Design review of an antibody Fv against a LysM domain-containing protein

Target, a LysM domain-containing protein: MHKHVEWDAPGSDSVLEHFANDPEQRIEPRQGDILSARYEGTIVRVKVDAWVEGTSIGEVAAIIAMDNGRRLKSHGKLALGDTVRLPDDKRALEPEPDDAEDDKE

Starting Fv: VH: EVQLQQFGAELVKPGASVKISCKASGYTFTNYSMDWVKQSHGKSLEWIGDILISIGEIVYNQKFKGKATLTVDKSSSTAYMELRSLTSEDTAIYYCARDDVYGMEHWGQGTSVTVSS VL: DIVMTQSPSSLSVSAGEKVTMSCKSSQSLLGSGGTRNGLAWYQQKPGQPPKLLISGASTRASGVPDRFTGSGSGTDFTLTISSVQAEDLAVYYCQNNLIYPITFGAGTKLELK

The two are predicted to dock like this:
């Protein structure tokens, strides 16, 4: 059962825009790949089962709050393990981590 | 009917390891996570970690990293937890629980691990 | 880690009385996209595993009598038993299940006078 998710627009983090000037990077997602998207202030990681006509079908592998980096079991209507569709134009780069959460204390 | 079968007791020596099983039946094993919870006698519940079985994602409570290792055998619908380098502080009842976003609705009966000198 | 603080640690009541018990979380358990809290209540009788009573702060699990009521949102939560019965003698735990690590309160023990 696939959940319909209203992914946030990736803006400057858009995967498609980032690789627009490098056509040799036109590698379609394959089974097992981990993709990222934005949803209601979270980073959502999706493990790909299949890619069909510009859309990945996969399971939610992680939900990460953007404001503090913490892992969530759910957010909004989305939960870990949900099967979702992620269009290529909604794929986002993850923020560059020098691990702001390196402060373990 | 959903069932999580655990065996009741393990008596082990300090420094050894133990591997506890949790056999699931009555539902599609891979559609849920399996969580593990420790309860020392007379104390509260401590979450050890979970494994999201469909995708193999494991999250550990940092307190139990290096102590516990979670695995599954999808073909037998069985989850395992191995505890290593046992000490008296590991003496407890260990539960498996099927978890989702609503909570842990199904629990095993627990395996009592006793670490004695 | 989200700290779950329950009070009181124990209650002693007569059958038929109304009881309330408190659970406070160190951070909000309300999901930003909805009205649902990642807060559950469990009942544990001696010699048994915990039993889910309430999910989402206020939703009764299947088979749970309607004398059990969960309420609250954000950081402050309450479990109410409107008319305590003998079979309600147990320890009651609240749980954060919104943010990893999953954490439990220390419990409230309900005893019969």
């Amino acid at each position: 059962m696939h959940k319909h998710v209203e992914w946030d627009a990736p803006g400057s983090d858009s995967v498609l825009e980032h690789f627009a000037n490098d056509p040799e990077q036109r590698i379609e997602p394959r089974q097992g790949d981990i993709l990222s998207a934005r949803y209601e202030g979270t980073i959502v990681r999706v493990k790909v089962d299949a890619w069909v006509e510009g859309t990945s079908i996969g399971e939610v592998a992680a939900i990460i709050a953007m404001d503090n980096g913490r892992r969530l079991k759910s957010h909004g209507k989305l939960a870990l393990g949900d099967t979702v569709r992620l269009p290529d134009d909604k794929r986002a780069l993850e923020p560059e981590p020098d691990d702001a959460e390196d402060d373990k204390e | 009917e959903v069932q999580l079968q655990q065996f009741g007791a393990e008596l082990v020596k300090p420094g050894a390891s133990v591997k506890i099983s949790c056999k699931a039946s009555g539902y599609t094993f891979t559609n849920y996570s399996m969580d593990w919870v420790k309860q020392s006698h007379g104390k509260s519940l401590e979450w050890i970690g979970d494994i999201l079985i469909s995708i193999g994602e494991i999250v550990y409570n940092q307190k139990f990293k290096g102590k516990a290792t979670l695995t599954v055998d999808k073909s037998s619908s069985t989850a395992y937890m191995e505890l290593r380098s046992l000490t008296s502080e590991d003496t407890a009842i260990y539960y498996c629980a099927r978890d989702d976003v609503y909570g842990m609705e199904h629990w095993g009966q627990g395996t009592s691990v006793t670490v004695s000198s | 880690d989200i700290v779950m603080t329950q009070s009181p640690s124990s209650l002693s009541v007569s059958a038929g009385e109304k009881v309330t018990m408190s659970c406070k979380s160190s951070q909000s358990l309300l999901g930003s996209g909805g009205t649902r809290n990642g807060l559950a209540w469990y009942q544990q009788k001696p010699g048994q595993p915990p039993k889910l009573l309430i999910s989402g702060a206020s939703t009764r699990a299947s088979g749970v009598p309607d004398r059990f009521t969960g309420s609250g949102s954000g950081t402050d939560f309450t479990l109410t038993i409107s008319s305590v019965q003998a079979e309600d003698l147990a320890v009651y735990y609240c749980q954060n299940n919104l943010i990893y690590p999953i954490t439990f309160g220390a419990g409230t023990k309900l005893e019969l006078k």

The site combines a loop region, including target R70, R71, L72, K73, H75 and L80, with strand residues such as K47, E59 and A61. At the start, light CDR3 runs along target R70 to K73, heavy CDR3 forms a salt bridge to K73, and heavy CDR2 covers the strands. Binder residues are marked heavy or light and numbered sequentially along each chain; unmarked residues are the target's. All structures and binding effects are computed, not measured. Each variant is made from, and compared with, the best design so far, the incumbent.

1. Light S32T, N97Y and Y100A together seem to diminish predicted affinity sharply. In the starting design, light S32 hydrogen-bonds to H75, light N97 grazes K73, and light Y100 lies against R71, L72, K73 and L80. The variant has no reliable pose. Losing the aromatic ring is a plausible cause, though the mutations are not separated.

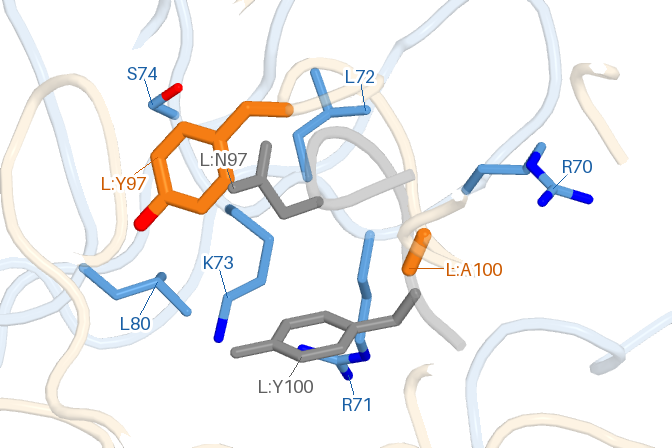
Light Y100A and N97Y near target R70 to S74 and L80, with old side chains gray, new ones orange and target residues blue. Here and below, any dashes link polar atoms that lie close in one sampled model; some don't hold up in repeat predictions, and the text doesn't count them.

2. There is reason to expect that light L98Y makes binding stronger. The main-chain hydrogen bond with K73 persists, and the tyrosine adds packing against L72, probably by covering more of that hydrophobic side chain. This variant becomes the incumbent.

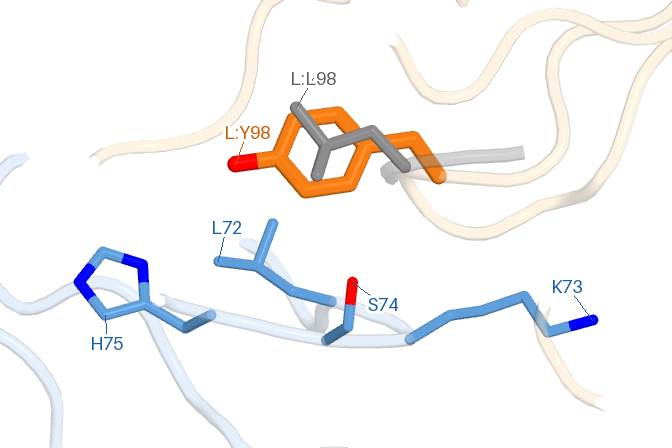
Light L98Y beside target L72 to H75.

3. With heavy V101G introduced, predicted affinity falls. Valine's packing on A79 gives way to a backbone hydrogen bond to S74. Heavy D35 and D50 gain salt bridges to K73 and heavy Y102 reaches A79, but hydrogen bonds from heavy I55 to K47 and light N97 to K73 disappear. The rearrangement apparently costs more than it returns, and valine stays.

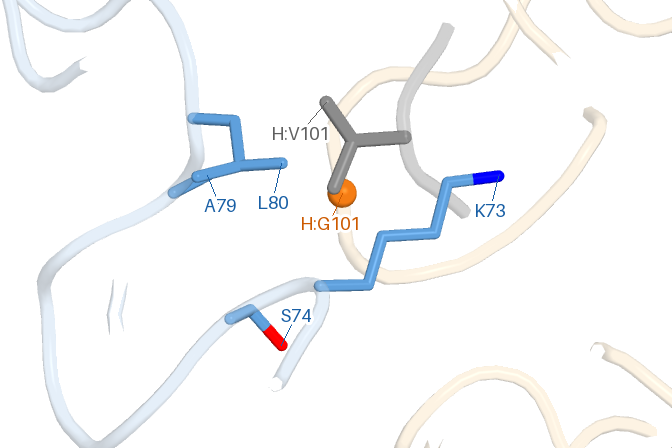
Heavy V101G with target K73, S74, A79 and L80.

4. In predicted binding, heavy I55M makes the binder far inferior to the incumbent. Methionine still touches K47, E59 and A61 and adds V60, but the backbone hydrogen bond to K47 is lost. The branched, less flexible isoleucine may seat this loop better.

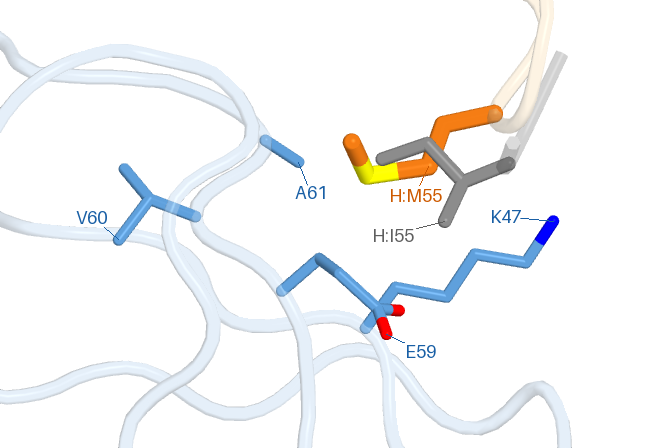
Heavy I55M against target K47 and E59 to A61.

5. The variant with heavy I55Y, heavy V101D and light Y98L is predicted to be a much weaker binder than the incumbent. No dependable pose emerges. The reversion removes the ring that covered L72, while extra bulk against the strands and a charge near A79 could each add to the loss.

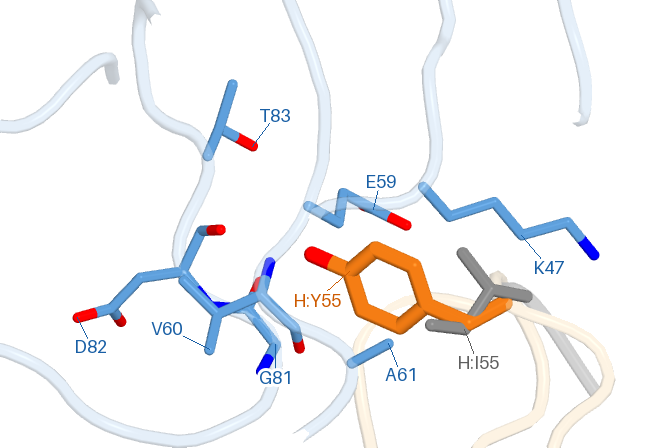
Heavy I55Y, laid onto the earlier pose, near target K47, E59, A61 and G81.

6. Heavy S54T, heavy I55L and light Y100W seem to diminish modelled affinity greatly. The original residues supply a hydrogen bond to E59, packing on the strands and packing on the loop, respectively. Each mutation conserves chemical class, yet the variant cannot be placed with confidence, suggesting that shape matters at one or more of these positions.

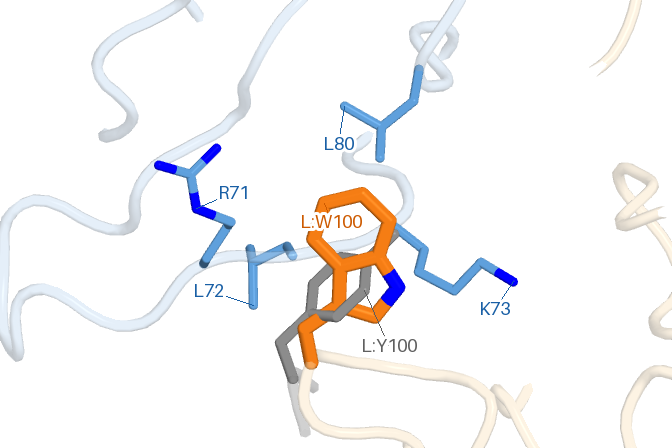
Light Y100W, laid onto the earlier pose, with target R71 to K73 and L80.

7. There is reason to expect that light Y100I alone makes binding much weaker. Tyrosine pairs its backbone with R71 and contacts R71, L72, K73 and L80; with isoleucine the pose is uncertain. Hydrophobicity appears insufficient here, perhaps because a flat ring fits better among the leucines and the long arginine and lysine side chains.

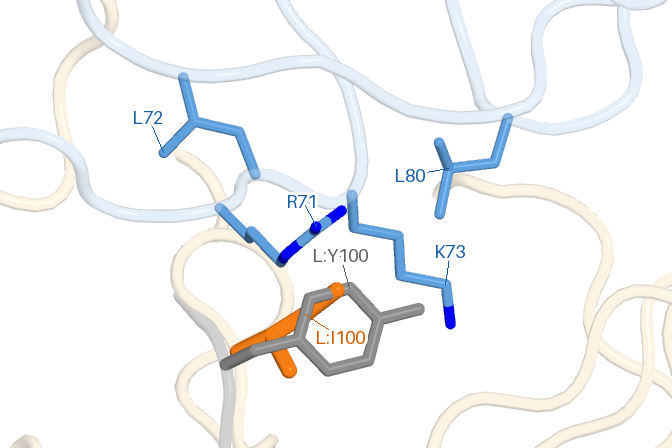
Light Y100I among target R71, L72, K73 and L80.

8. With heavy I55D, light N97W and light I102H introduced, computed affinity falls. The Fv adopts a different pose: heavy D55 makes no lasting contact, and both light positions leave K73 for R71. Aspartate would plausibly be unwelcome beside E59, but the altered pose prevents assigning the loss to any one mutation.

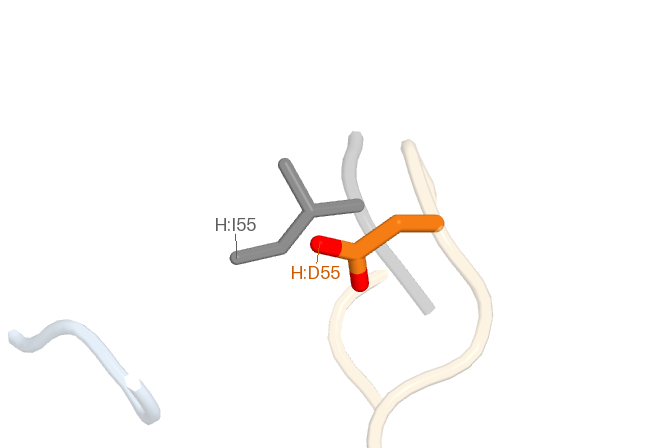
Heavy I55D, with the old binder laid onto the new pose and no target residue close enough to draw.

9. In modelled binding, heavy E57Y, light I99H and light Y100W leave the binder far inferior to the incumbent. There is no trustworthy pose to inspect. The mutations remove the acid that pairs with R71, alter the residue resting on R70 and enlarge the central ring, any of which could contribute.

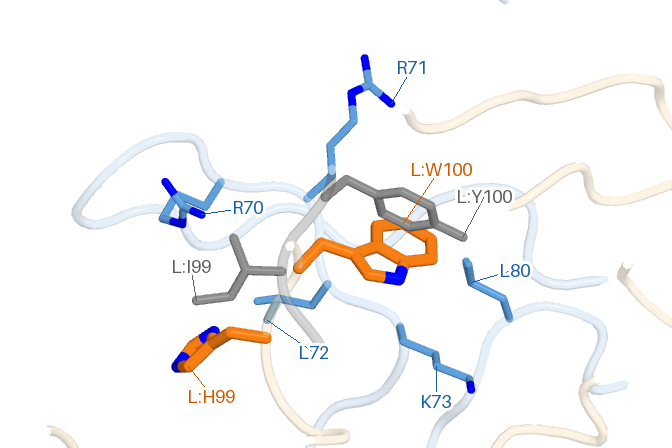
Light Y100W and I99H near target R70 to K73 and L80.

10. The variant with heavy I55L, heavy E57W and light I102M is expected to bind much more weakly than the incumbent. Heavy L55 loses the K47 hydrogen bond and E59 packing. Heavy W57 exchanges the R71 salt bridge for contact with target I34 and A61, and heavy V59 also leaves R71. Light M102 still meets K73, so the heavy mutations look the likelier cause.

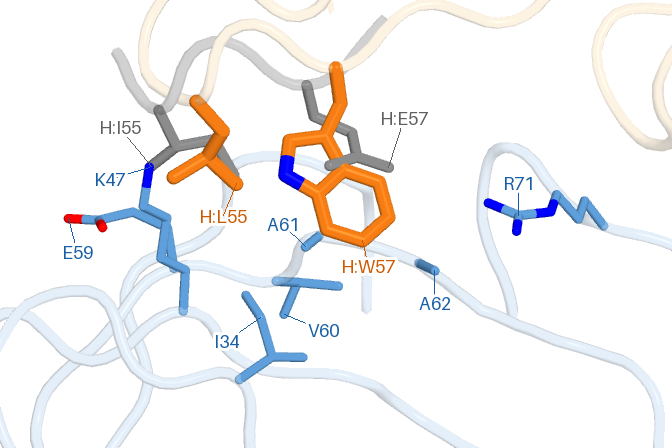
Heavy I55L and E57W with target I34, K47, E59, A61 and R71.

11. Heavy D99E, heavy Y102Q and light Y100I seem to reduce predicted affinity severely. In the incumbent, heavy D99 pairs with K73 and heavy Y102 only brushes S74. The new pose is unresolved. Light Y100I produces a large loss by itself, so little can be learned about the other two.

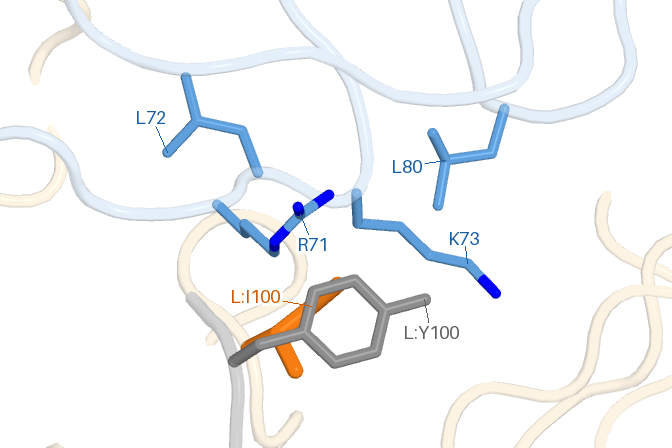
Light Y100I beside target R71 to K73 and L80.

12. There is reason to expect that heavy E105D, light G31N and light I99Q make binding stronger. Where glycine made no stable contact, light N31 rests on H75 and hydrogen-bonds to the G76 backbone. Light Q99 keeps R70, adds L72 and hydrogen-bonds to N68. Light D1 gains a salt bridge to R70, although heavy V101 loses its packing on A79 and light N97 its packing on K73. Heavy position 105 stays out of contact, making the two new amides the likelier contributors. All three mutations carry forward.

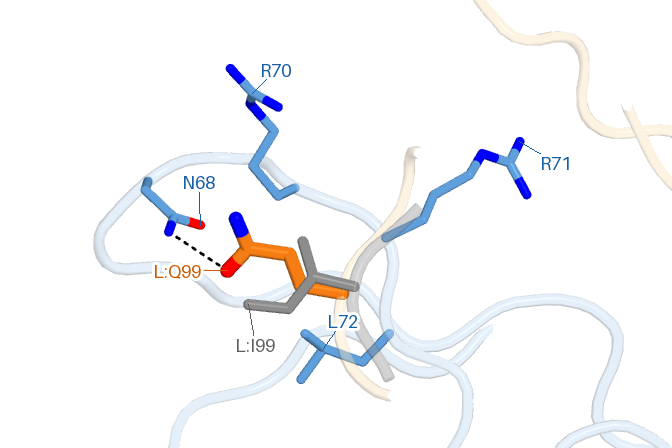
Light I99Q with target N68 and R70 to L72.

13. With heavy V101G, light G38Y and light N97G introduced, predicted affinity drops steeply. The glycines replace residues that pack against and hydrogen-bond to K73, while the tyrosine adds bulk at a position without regular target contact. Weakened support for K73 is a reasonable guess, but no reliable pose confirms it.

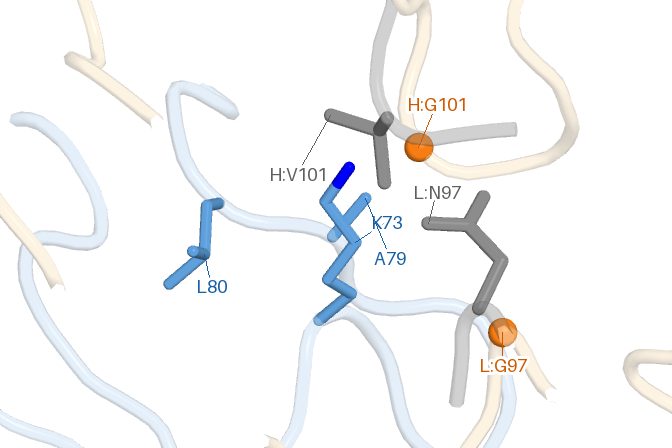
Heavy V101G and light N97G near target K73, A79 and L80.

14. In computed binding, heavy S54I, heavy I55R and light S32N make the binder far inferior to the incumbent. The variant has no convincing placement. Heavy I54 lacks serine's hydroxyl for bonding to E59, and heavy R55 would bring a positive charge near K47. The effect on the light chain's contact with H75 is unknown.

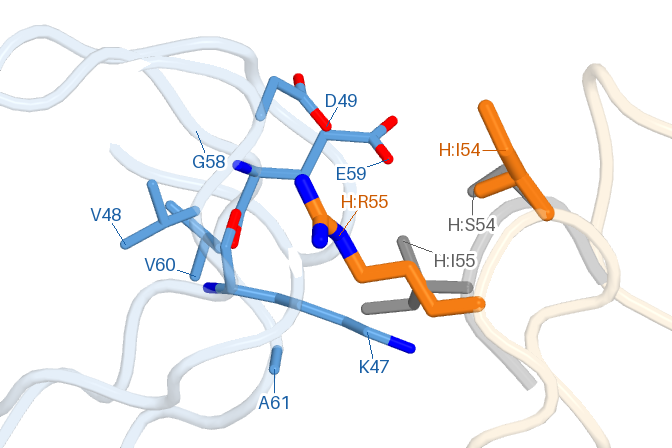
Heavy I55R and S54I, laid onto the earlier pose, near target K47, D49, E59 and A61.

15. The variant with heavy L52W, heavy S54D and light Y98Q is modelled as a much weaker binder than the incumbent. Heavy W52 keeps L80 but loses G81, and heavy D54, despite a backbone hydrogen bond to K47, puts a negative charge beside E59. Light Q98 trades L72 packing for hydrogen bonds to S74, while light Q99 loses N68. Repulsion and lost packing may outweigh the new bonds.

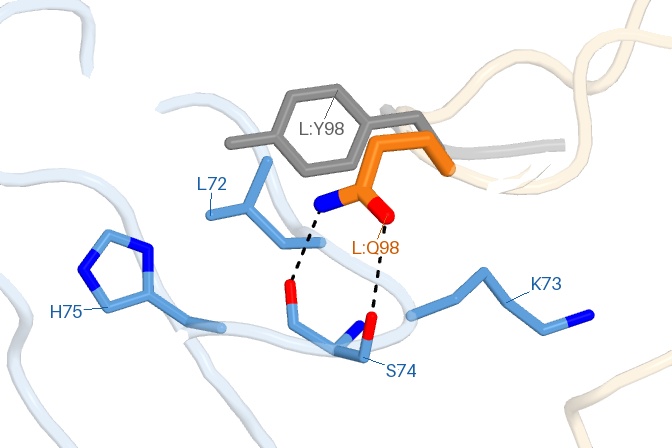
Light Y98Q beside target L72 to H75.

16. Heavy V59T, light N31D and light P101G seem to diminish expected affinity greatly. Heavy T59 leaves R71, light D31 keeps the G76 bond but loses H75, and light G101 gives up proline's faint contact with R70. The pose shifts, breaking salt bridges to R70 and R71 and the hydrogen bond from heavy S54 to E59. Replacing proline with glycine may loosen light CDR3, though that is not tested alone.

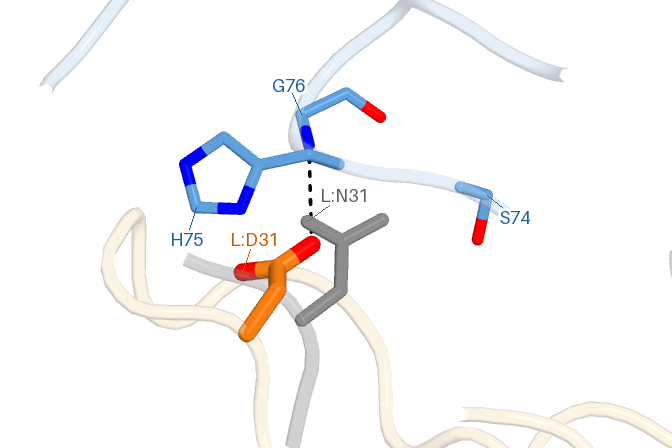
Light N31D with target S74, H75 and G76.

17. There is reason to expect that heavy S54R makes binding neither stronger nor weaker. Serine's hydrogen bond to E59 becomes a packing contact, and heavy V101 regains A79. The exchange appears roughly even, and the incumbent stays.

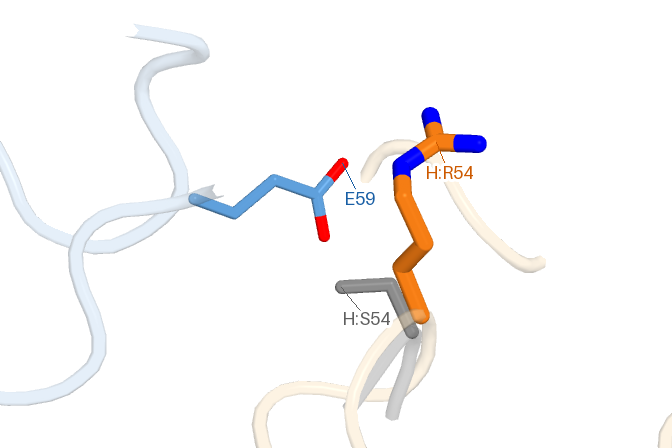
Heavy S54R beside target E59.

18. With heavy S54R, light T35N and light R36I introduced, predicted affinity rises. Heavy R54 now forms a salt bridge with E59 as well as lying against it. Heavy E57 gains A61 and heavy V101 regains A79, while light S32 leaves H75. Neither mutated light position holds a target contact before or after. Since heavy S54R alone is neutral, the light mutations presumably help indirectly, in a way the contacts do not explain. All three are kept.

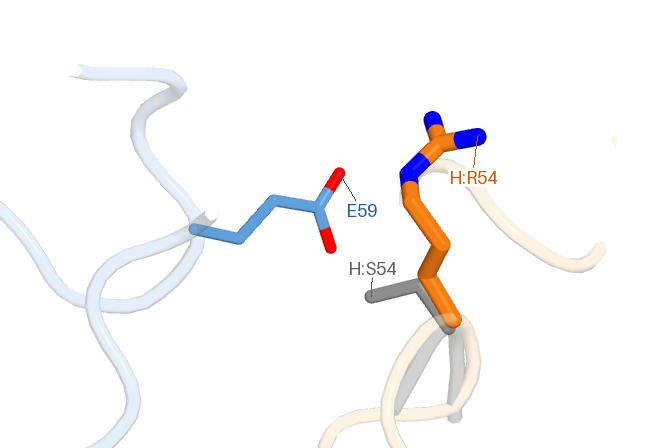
Heavy S54R with target E59.

Variant 18 is the best design overall, with a confidently modelled interface and much stronger predicted binding than the start. It carries heavy S54R and E105D, and light G31N, T35N, R36I, L98Y and I99Q.

Final design: VH: EVQLQQFGAELVKPGASVKISCKASGYTFTNYSMDWVKQSHGKSLEWIGDILIRIGEIVYNQKFKGKATLTVDKSSSTAYMELRSLTSEDTAIYYCARDDVYGMDHWGQGTSVTVSS VL: DIVMTQSPSSLSVSAGEKVTMSCKSSQSLLNSGGNINGLAWYQQKPGQPPKLLISGASTRASGVPDRFTGSGSGTDFTLTISSVQAEDLAVYYCQNNYQYPITFGAGTKLELK

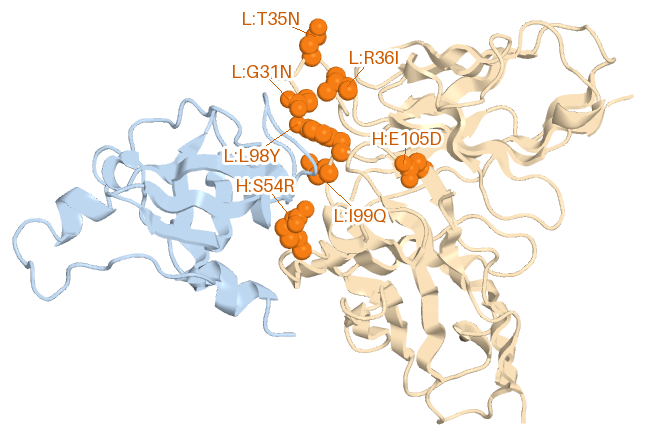
The final complex, with the target pale blue, the binder pale orange and side chains that differ from the start as orange spheres.

The predictions favor a binder that holds both the loop and the strands. On the loop, they favor tyrosines at light 98 and 100, which pair backbones with K73 and R71 and cover nearby hydrophobic surface. Acids at light 1, heavy 57 and heavy 99 meet R70, R71 and K73, and valine is preferred to glycine at heavy 101. Amides at light 31 and 99 suit the polar edges, though they are supported only as part of a combination. On the strands, the predictions favor isoleucine at heavy 55, with leucine retained at heavy 52 and serine or arginine at heavy 54 facing E59.

The clearest mutations to avoid are light Y100I, heavy I55M and heavy V101G, each unfavorable alone. Every other replacement at light 100 or heavy 55, and an acid at heavy 54, also accompanies weaker predicted binding, but that evidence comes only from combined mutations.